A site rich in tryptophan and leucine, edged with charged residues, poses a chemical problem: a partner must cover the oily surface without stranding polar groups away from water. The target here is suppressor-of-stellate-like protein isoform X1 from Drosophila serrata, and its partner is a 91-residue minibinder. Every structure and outcome below comes from computation, with no laboratory measurement behind it.

Target: MSEKQGTRPFASAPVCSWIKWFTGLQGHNFLCRVPSDYIMDRFNTIGLETLVPNFKLTLDIILDPDVAGVVWNKSVDPTDLETLFGLIHARYILTSSGLEAMCKKYESGEFGMCPKFYCKGQNTLPVGLSDDWGHSNVKLYCPRCRDVFQPNSSCCLLDGAMFGTTFPHMFFMQMPELRPHPPEEKYVCRSITRI

Starting binder: MSRRLYQLQMKLSFLVFLALEQVGQSSENLEEFSVEREGDEIVLRVRLVDMSDEDFERVFRKLSRLARLNFSEVRGSRDPRTGWIVFRLRE

All mutations are in the binder. Each trial modifies the current lead, the best design so far, and is compared with it.

Trial 1 combines M10N and F17L in the first helix. Met10 lies against the target's Phe22, Leu25 and His28, and Phe17 against its Ser17, Trp18, Trp21 and Pro65. Is this variant a poorer binder than the starting design?

Prediction: Yes, poorer. No reliable complex emerges. Both replacements shrink nonpolar side chains, and either could be responsible.

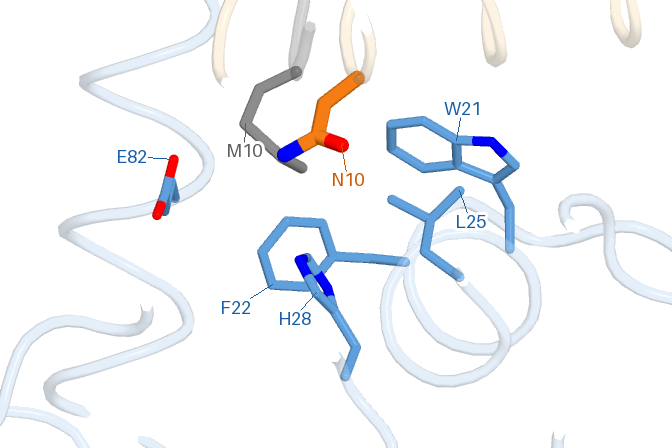
M10N near the target's Phe22, Leu25 and His28, with the old side chain gray, the new one orange and target residues blue. Only one of the repeated predictions is pictured each time, with dashes for its possible hydrogen bonds; the text follows the consensus of the predictions, so the two can differ.

Trial 2 makes F17L alone, replacing the ring beside the target's Trp18 and Trp21. Is the variant a stronger binder?

Prediction: No, weaker, again without a dependable pose. Leucine is also hydrophobic, so the site probably needs phenylalanine's size or flat face.

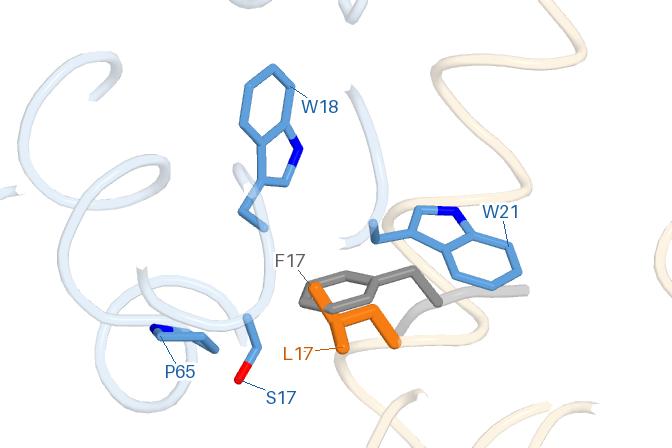
F17L with the target's Ser17, Trp18, Trp21 and Pro65.

Trial 3 makes S2F, where Ser2 grazes the target's Leu157. Would this worsen or improve binding?

Prediction: Worsen it. The binder's placement becomes uncertain, which so marginal a contact does not explain.

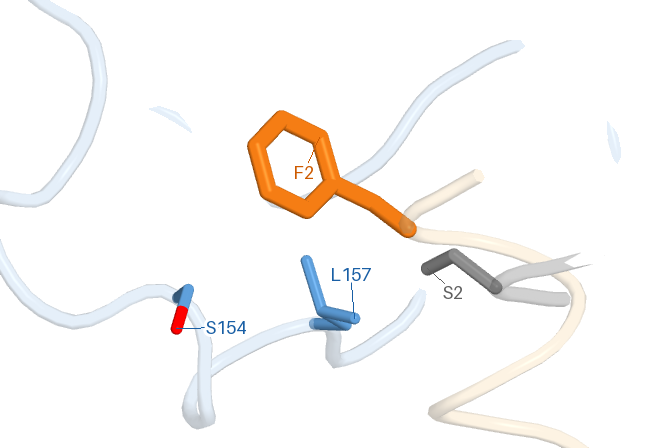
S2F with the target's Ser154 and Leu157.

Trial 4 pairs S13T with F17R. Ser13 rests on the target's Trp21 and Leu25, and Phe17 adjoins its Trp18 and Trp21. Would you call the result stronger or weaker?

Prediction: Weaker, with no convincing pose. Putting a charge in place of the ring is a likely cause, although Thr13 may contribute.

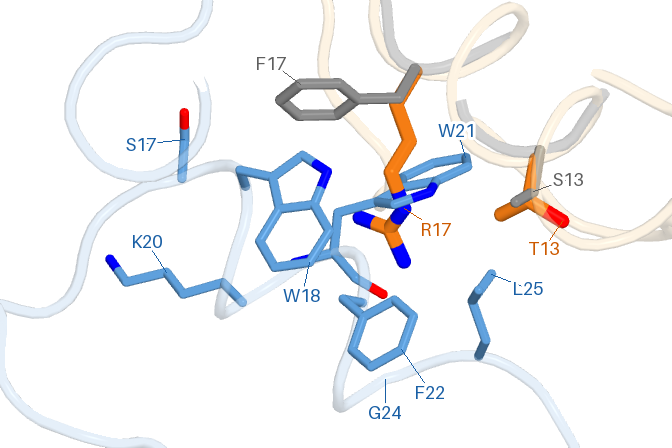
F17R and S13T, overlaid on the earlier pose, near the target's Trp18, Trp21 and Leu25.

Trial 5 makes E21N in the first helix, where Glu21 brushes the target's Ser17. Is the variant a poorer binder?

Prediction: No, a better one, and it becomes the current lead. Asn21 lightly touches the target's Cys16 and Gly69. The binder's Ser26 now meets that cysteine, and its Glu28 forms a salt bridge with the target's Lys20. A shorter, neutral side chain may let the neighboring loop settle closer.

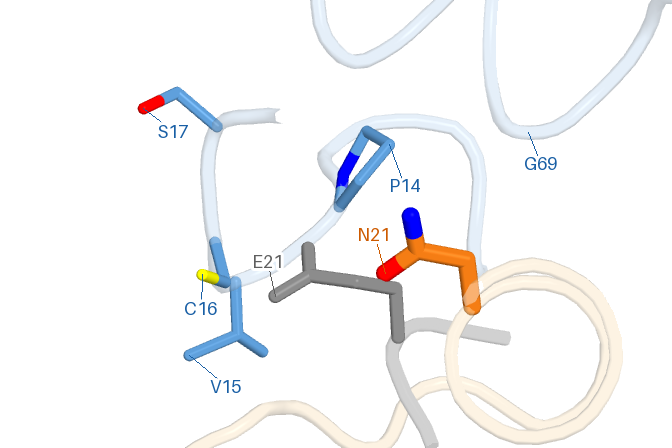
E21N with the target's Cys16, Ser17 and Gly69.

Trial 6 combines L18D and N70D. Leu18 packs against the target's Trp72, while Asn70, in the second helix, skims its Trp72 and Lys74. Does this variant bind more strongly?

Prediction: No, more weakly, and no trustworthy pose remains. Burying aspartate against tryptophan would be costly, though the two mutations are not separated.

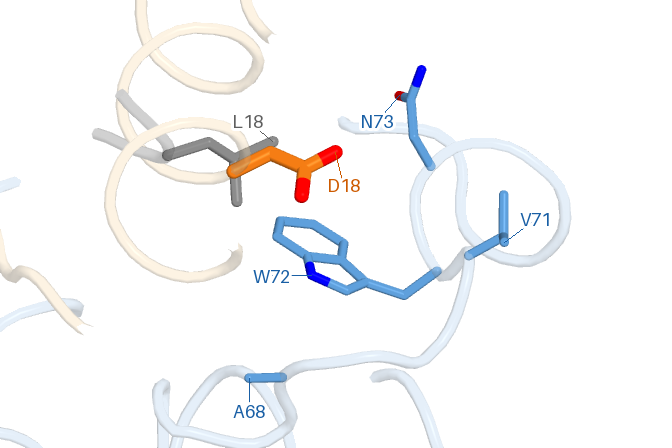
L18D with the target's Ala68 and Trp72.

Trial 7 makes M1S at the binder's tip, where Met1 leans on the target's Leu157. Would binding get worse or better?

Prediction: Neither, and the current lead stays. Ser1 keeps no lasting contact, suggesting that this terminal packing is dispensable.

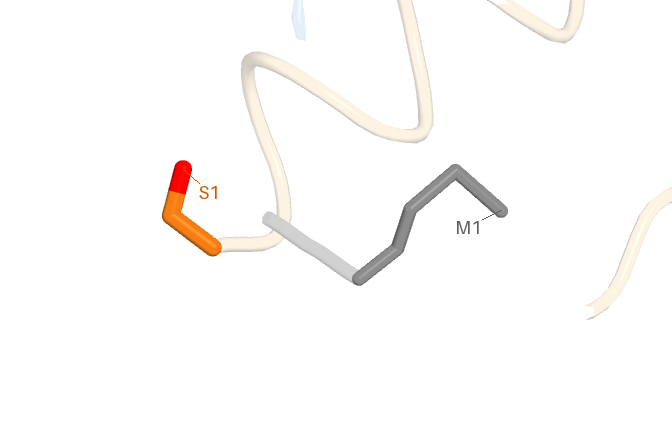
M1S, with the old binder overlaid on the new pose and no target residue near enough to draw.

Trial 8 pairs G24F with L66A. The loop residue Gly24 just reaches the target's Arg8 and Ala11, and Leu66, in the second helix, sits on its Trp72. Is the result a stronger or weaker binder?

Prediction: Comparable to before, so neither mutation is kept. Phe24 finds no steady partner. The pose shifts, with Ala66 still on the target's Trp72 and the binder's Gln22 joining it, perhaps compensating for the smaller side chain.

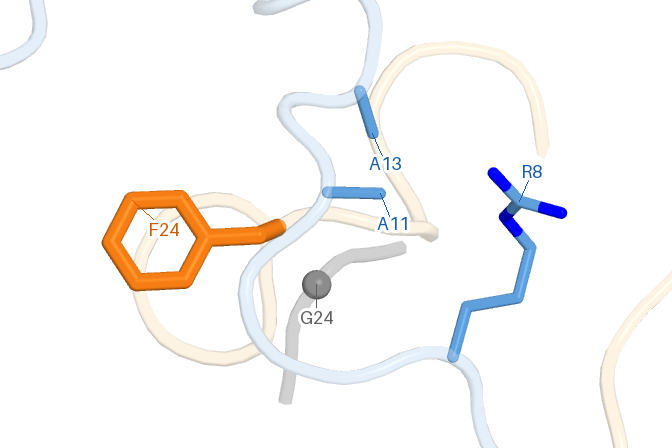
G24F with the target's Arg8, Ala11 and Ala13.

Trial 9 makes R3T and V16Y in the first helix. Arg3 hydrogen-bonds to the target's Asn137, and Val16 touches its Trp21. Is this a poorer binder?

Prediction: Yes, poorer, with no credible docked arrangement. Losing the hydrogen bond or crowding the tryptophan could each account for it.

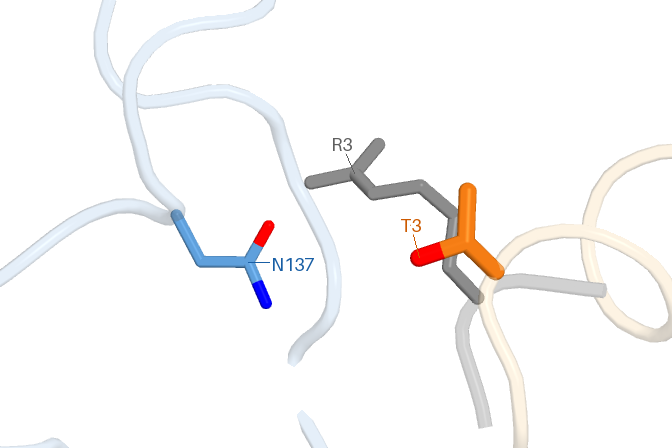
R3T with the target's Asn137.

Trial 10 combines M10A and L20F. In the current lead, Met10 contacts the target's His28 and Leu20 its Trp21. Is the variant stronger?

Prediction: Yes, much stronger, and both mutations carry forward. The binder shifts: Ala10 meets the target's Pro78 and Thr79, and Phe20 lies on its Trp21. The binder's Tyr6 moves from target Leu157 to Thr79 and its Ser27 reaches target Gly24, while its Glu28 salt bridge and the contact of its Ser13 with target Leu25 disappear. A small residue may let the helix reseat while the new ring covers the tryptophan, but neither is tested alone.

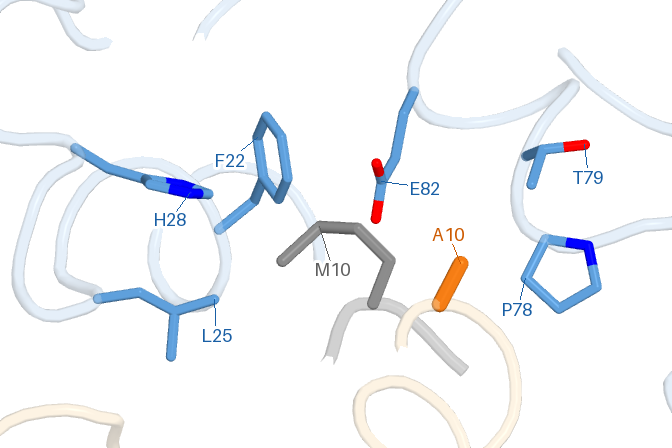
M10A with the target's His28, Pro78 and Thr79.

Trial 11 pairs S27N with E32V. The loop's Ser27 rests on the target's Trp21 and Gly24, and Glu32, on a strand, grazes its Gln26. Would these make binding worse or better?

Prediction: Neither, so the current lead is unchanged. Asn27 keeps the packing and hydrogen-bonds to the backbone of the target's Lys20 and Trp21, while Val32 stays marginal. The new bonds may merely replace bonds to water.

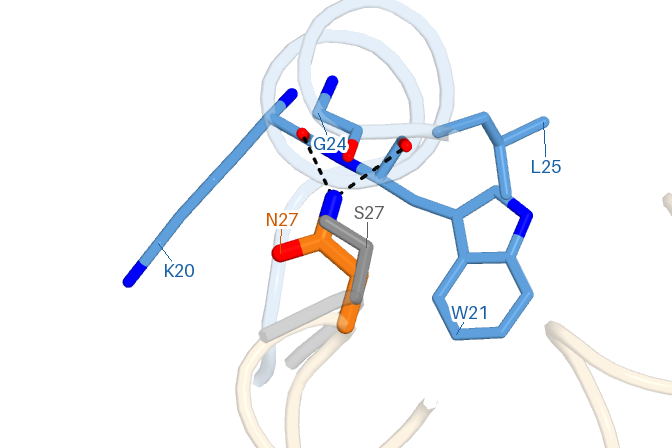
S27N with the target's Lys20, Trp21 and Gly24.

Trial 12 makes Q7E, Q22A, S27P and L69E. Gln7 brushes the target's Thr79, Gln22 has no regular partner, Ser27 contacts the target's Trp21 and Gly24, and Leu69 skims its Asn73. Would you expect a stronger or weaker binder?

Prediction: Stronger, and all four are retained. Glu7 packs on the target's Thr79, Pro27 on its Cys16, Lys20 and Trp21, and the backbone of Glu69 hydrogen-bonds to its Lys74. Ala22 stays unengaged, and the binder's Ser26 leaves the cysteine. Proline may stiffen the loop usefully, but the credit cannot be divided.

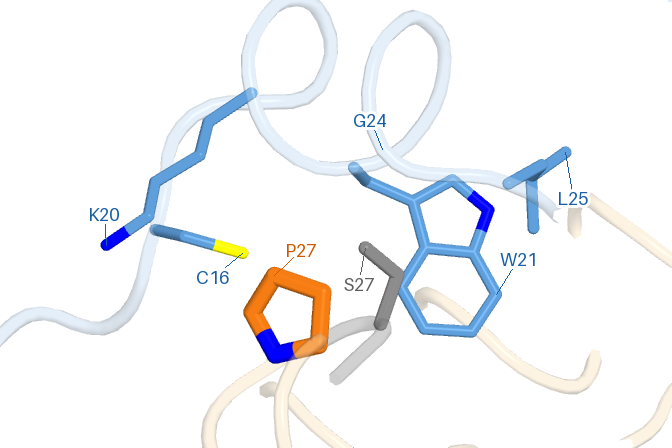
S27P with the target's Cys16, Lys20 and Trp21.

Trial 13 combines Q9R and Q25L. The helical Gln9 has no consistent contact, and the loop's Gln25 barely reaches the target's Val15. Is the variant a poorer binder?

Prediction: No, better, and it takes over as the current lead. Arg9 only brushes the target's His28 and Leu25 its Cys16, while the binder's Tyr6 loses packing on target Glu82. These contacts leave the gain unexplained.

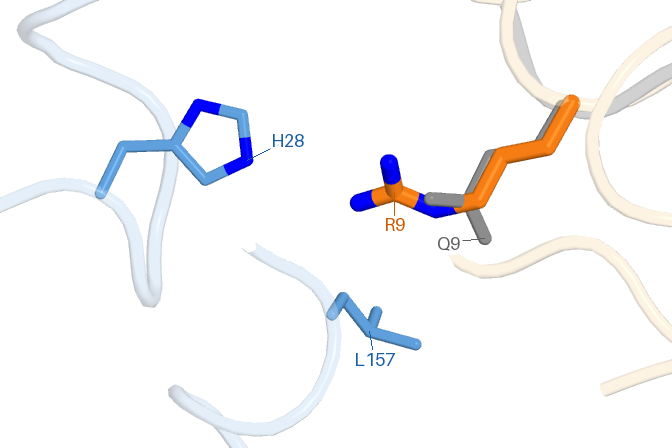
Q9R with the target's His28 and Leu157.

Trial 14 makes V16T and S26G. Val16 sits on the target's Trp21, and Ser26 grazes its Lys20. Is this a stronger binder?

Prediction: Yes, stronger, and both are kept. Thr16, shaped much like valine, stays on the tryptophan, and Gly26 lightly touches the target's Cys16. Glycine might ease the loop's turn, but the contacts reveal no clear cause.

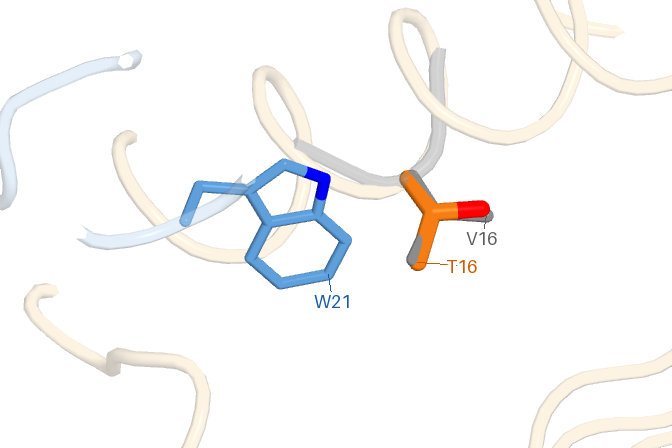
V16T with the target's Trp21.

Trial 15 pairs L18W with N21Y. Leu18 lies against the target's Ala68 and Trp72, and Asn21 now hydrogen-bonds to the backbone of its Cys16. Would binding be worse or better?

Prediction: Worse. Trp18 of the binder trades its old partners for the target's Gly69. Tyr21 packs on the target's Val15 and Pro65 and hydrogen-bonds to its Asp66 and, through the binder's backbone, its Arg8. These additions apparently fail to repay the lost fit.

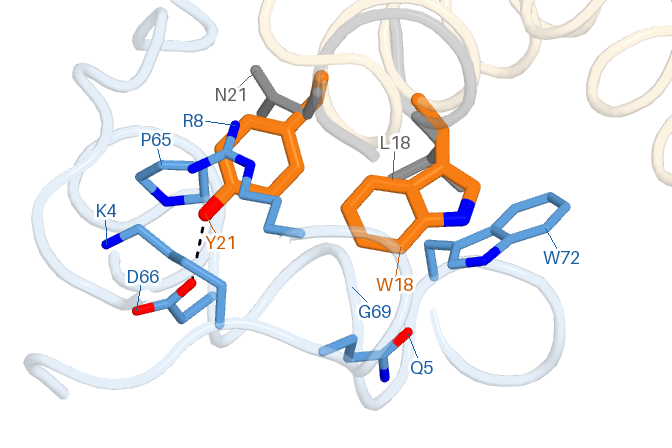
N21Y and L18W with the target's Arg8, Pro65, Asp66, Gly69 and Trp72.

Trial 16 makes A10S, F17R, F20L and E32Y. Ala10 contacts the target's Pro78 and Thr79, Phe17 its Ser17, Trp18, Trp21 and Ala68, and Phe20 its Trp21, while Glu32 skims its Gln26. Is the result stronger or weaker?

Prediction: Far weaker, with no reliable pose. Removing both rings from the target's Trp21 is a plausible cause, consistent with the earlier replacements of Phe17.

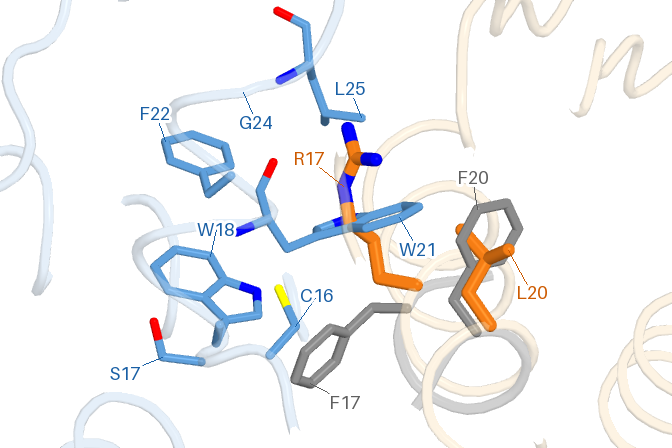
F17R and F20L, overlaid on the earlier pose, near the target's Trp18 and Trp21.

Trial 17 combines Y6R, A10Q, V23A and L30I. Tyr6 packs on the target's Thr79 and hydrogen-bonds to its Glu82. Ala10 meets its Pro78 and Thr79, Val23 grazes its Ala13, and Leu30 touches its Trp21. Is this variant a poorer binder?

Prediction: Yes, far poorer. Arg6 hydrogen-bonds instead to the target's Asn137 and Leu157 backbone, and Gln10 leaves Pro78 and bonds to Glu82. Ala23 brushes the target's Arg8, and Ile30 adds contact with its Leu25. Longer polar side chains may unseat the helix, though no mutation is isolated.

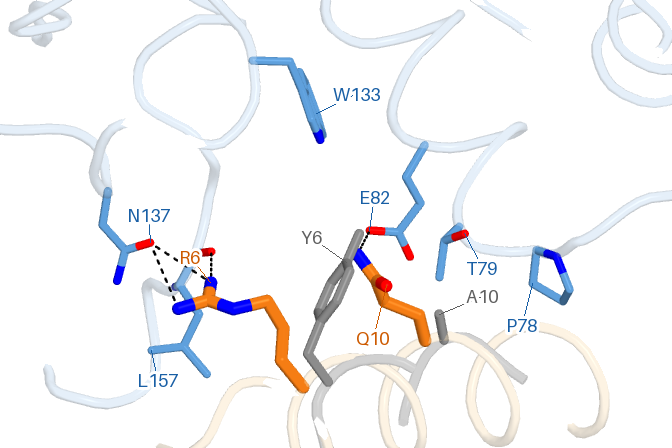
A10Q and Y6R with the target's Pro78, Thr79, Glu82, Asn137 and Leu157.

The best design comes from trial 14 and is predicted to bind far better than the starting binder. It carries Q7E, Q9R, M10A, V16T, L20F, E21N, Q22A, Q25L, S26G, S27P and L69E.

Final binder: MSRRLYELRAKLSFLTFLAFNAVGLGPENLEEFSVEREGDEIVLRVRLVDMSDEDFERVFRKLSRLARENFSEVRGSRDPRTGWIVFRLRE

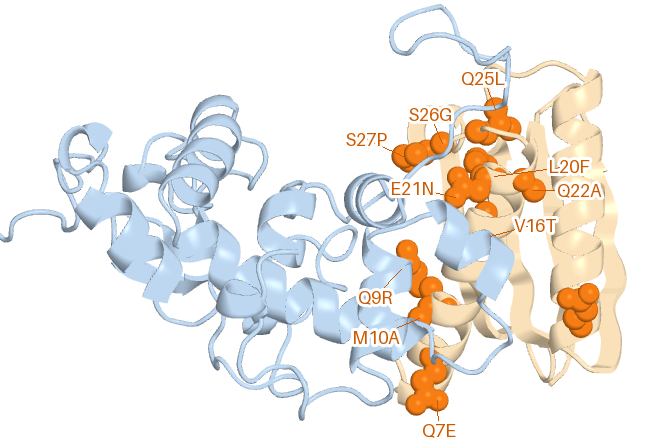
The final complex, with the target pale blue, the binder pale orange and the changed side chains as orange spheres.

The predictions favor a helix whose nonpolar face covers the target's Trp18, Trp21 and Trp72. On the binder, Phe17 has the clearest support, since even leucine cannot stand in for it. Phe14, never mutated, lies among the target's Trp18, Ile61, Trp72, Pro78 and Leu81, while the binder's Leu15 and Leu18 cover that same Trp72.

With less certainty, because they arrive alongside other mutations, the models prefer alanine at binder position 10, an aromatic ring at 20, compact threonine at 16 and proline at 27. Among the binder's polar residues, they favor small, neutral Asn21 by the target's Cys16 backbone and retain Tyr6 bonded to its Glu82. The predictions argue against losing the ring at 17, placing charge or extra bulk at 18, and assuming that more hydrogen bonds make a better fit.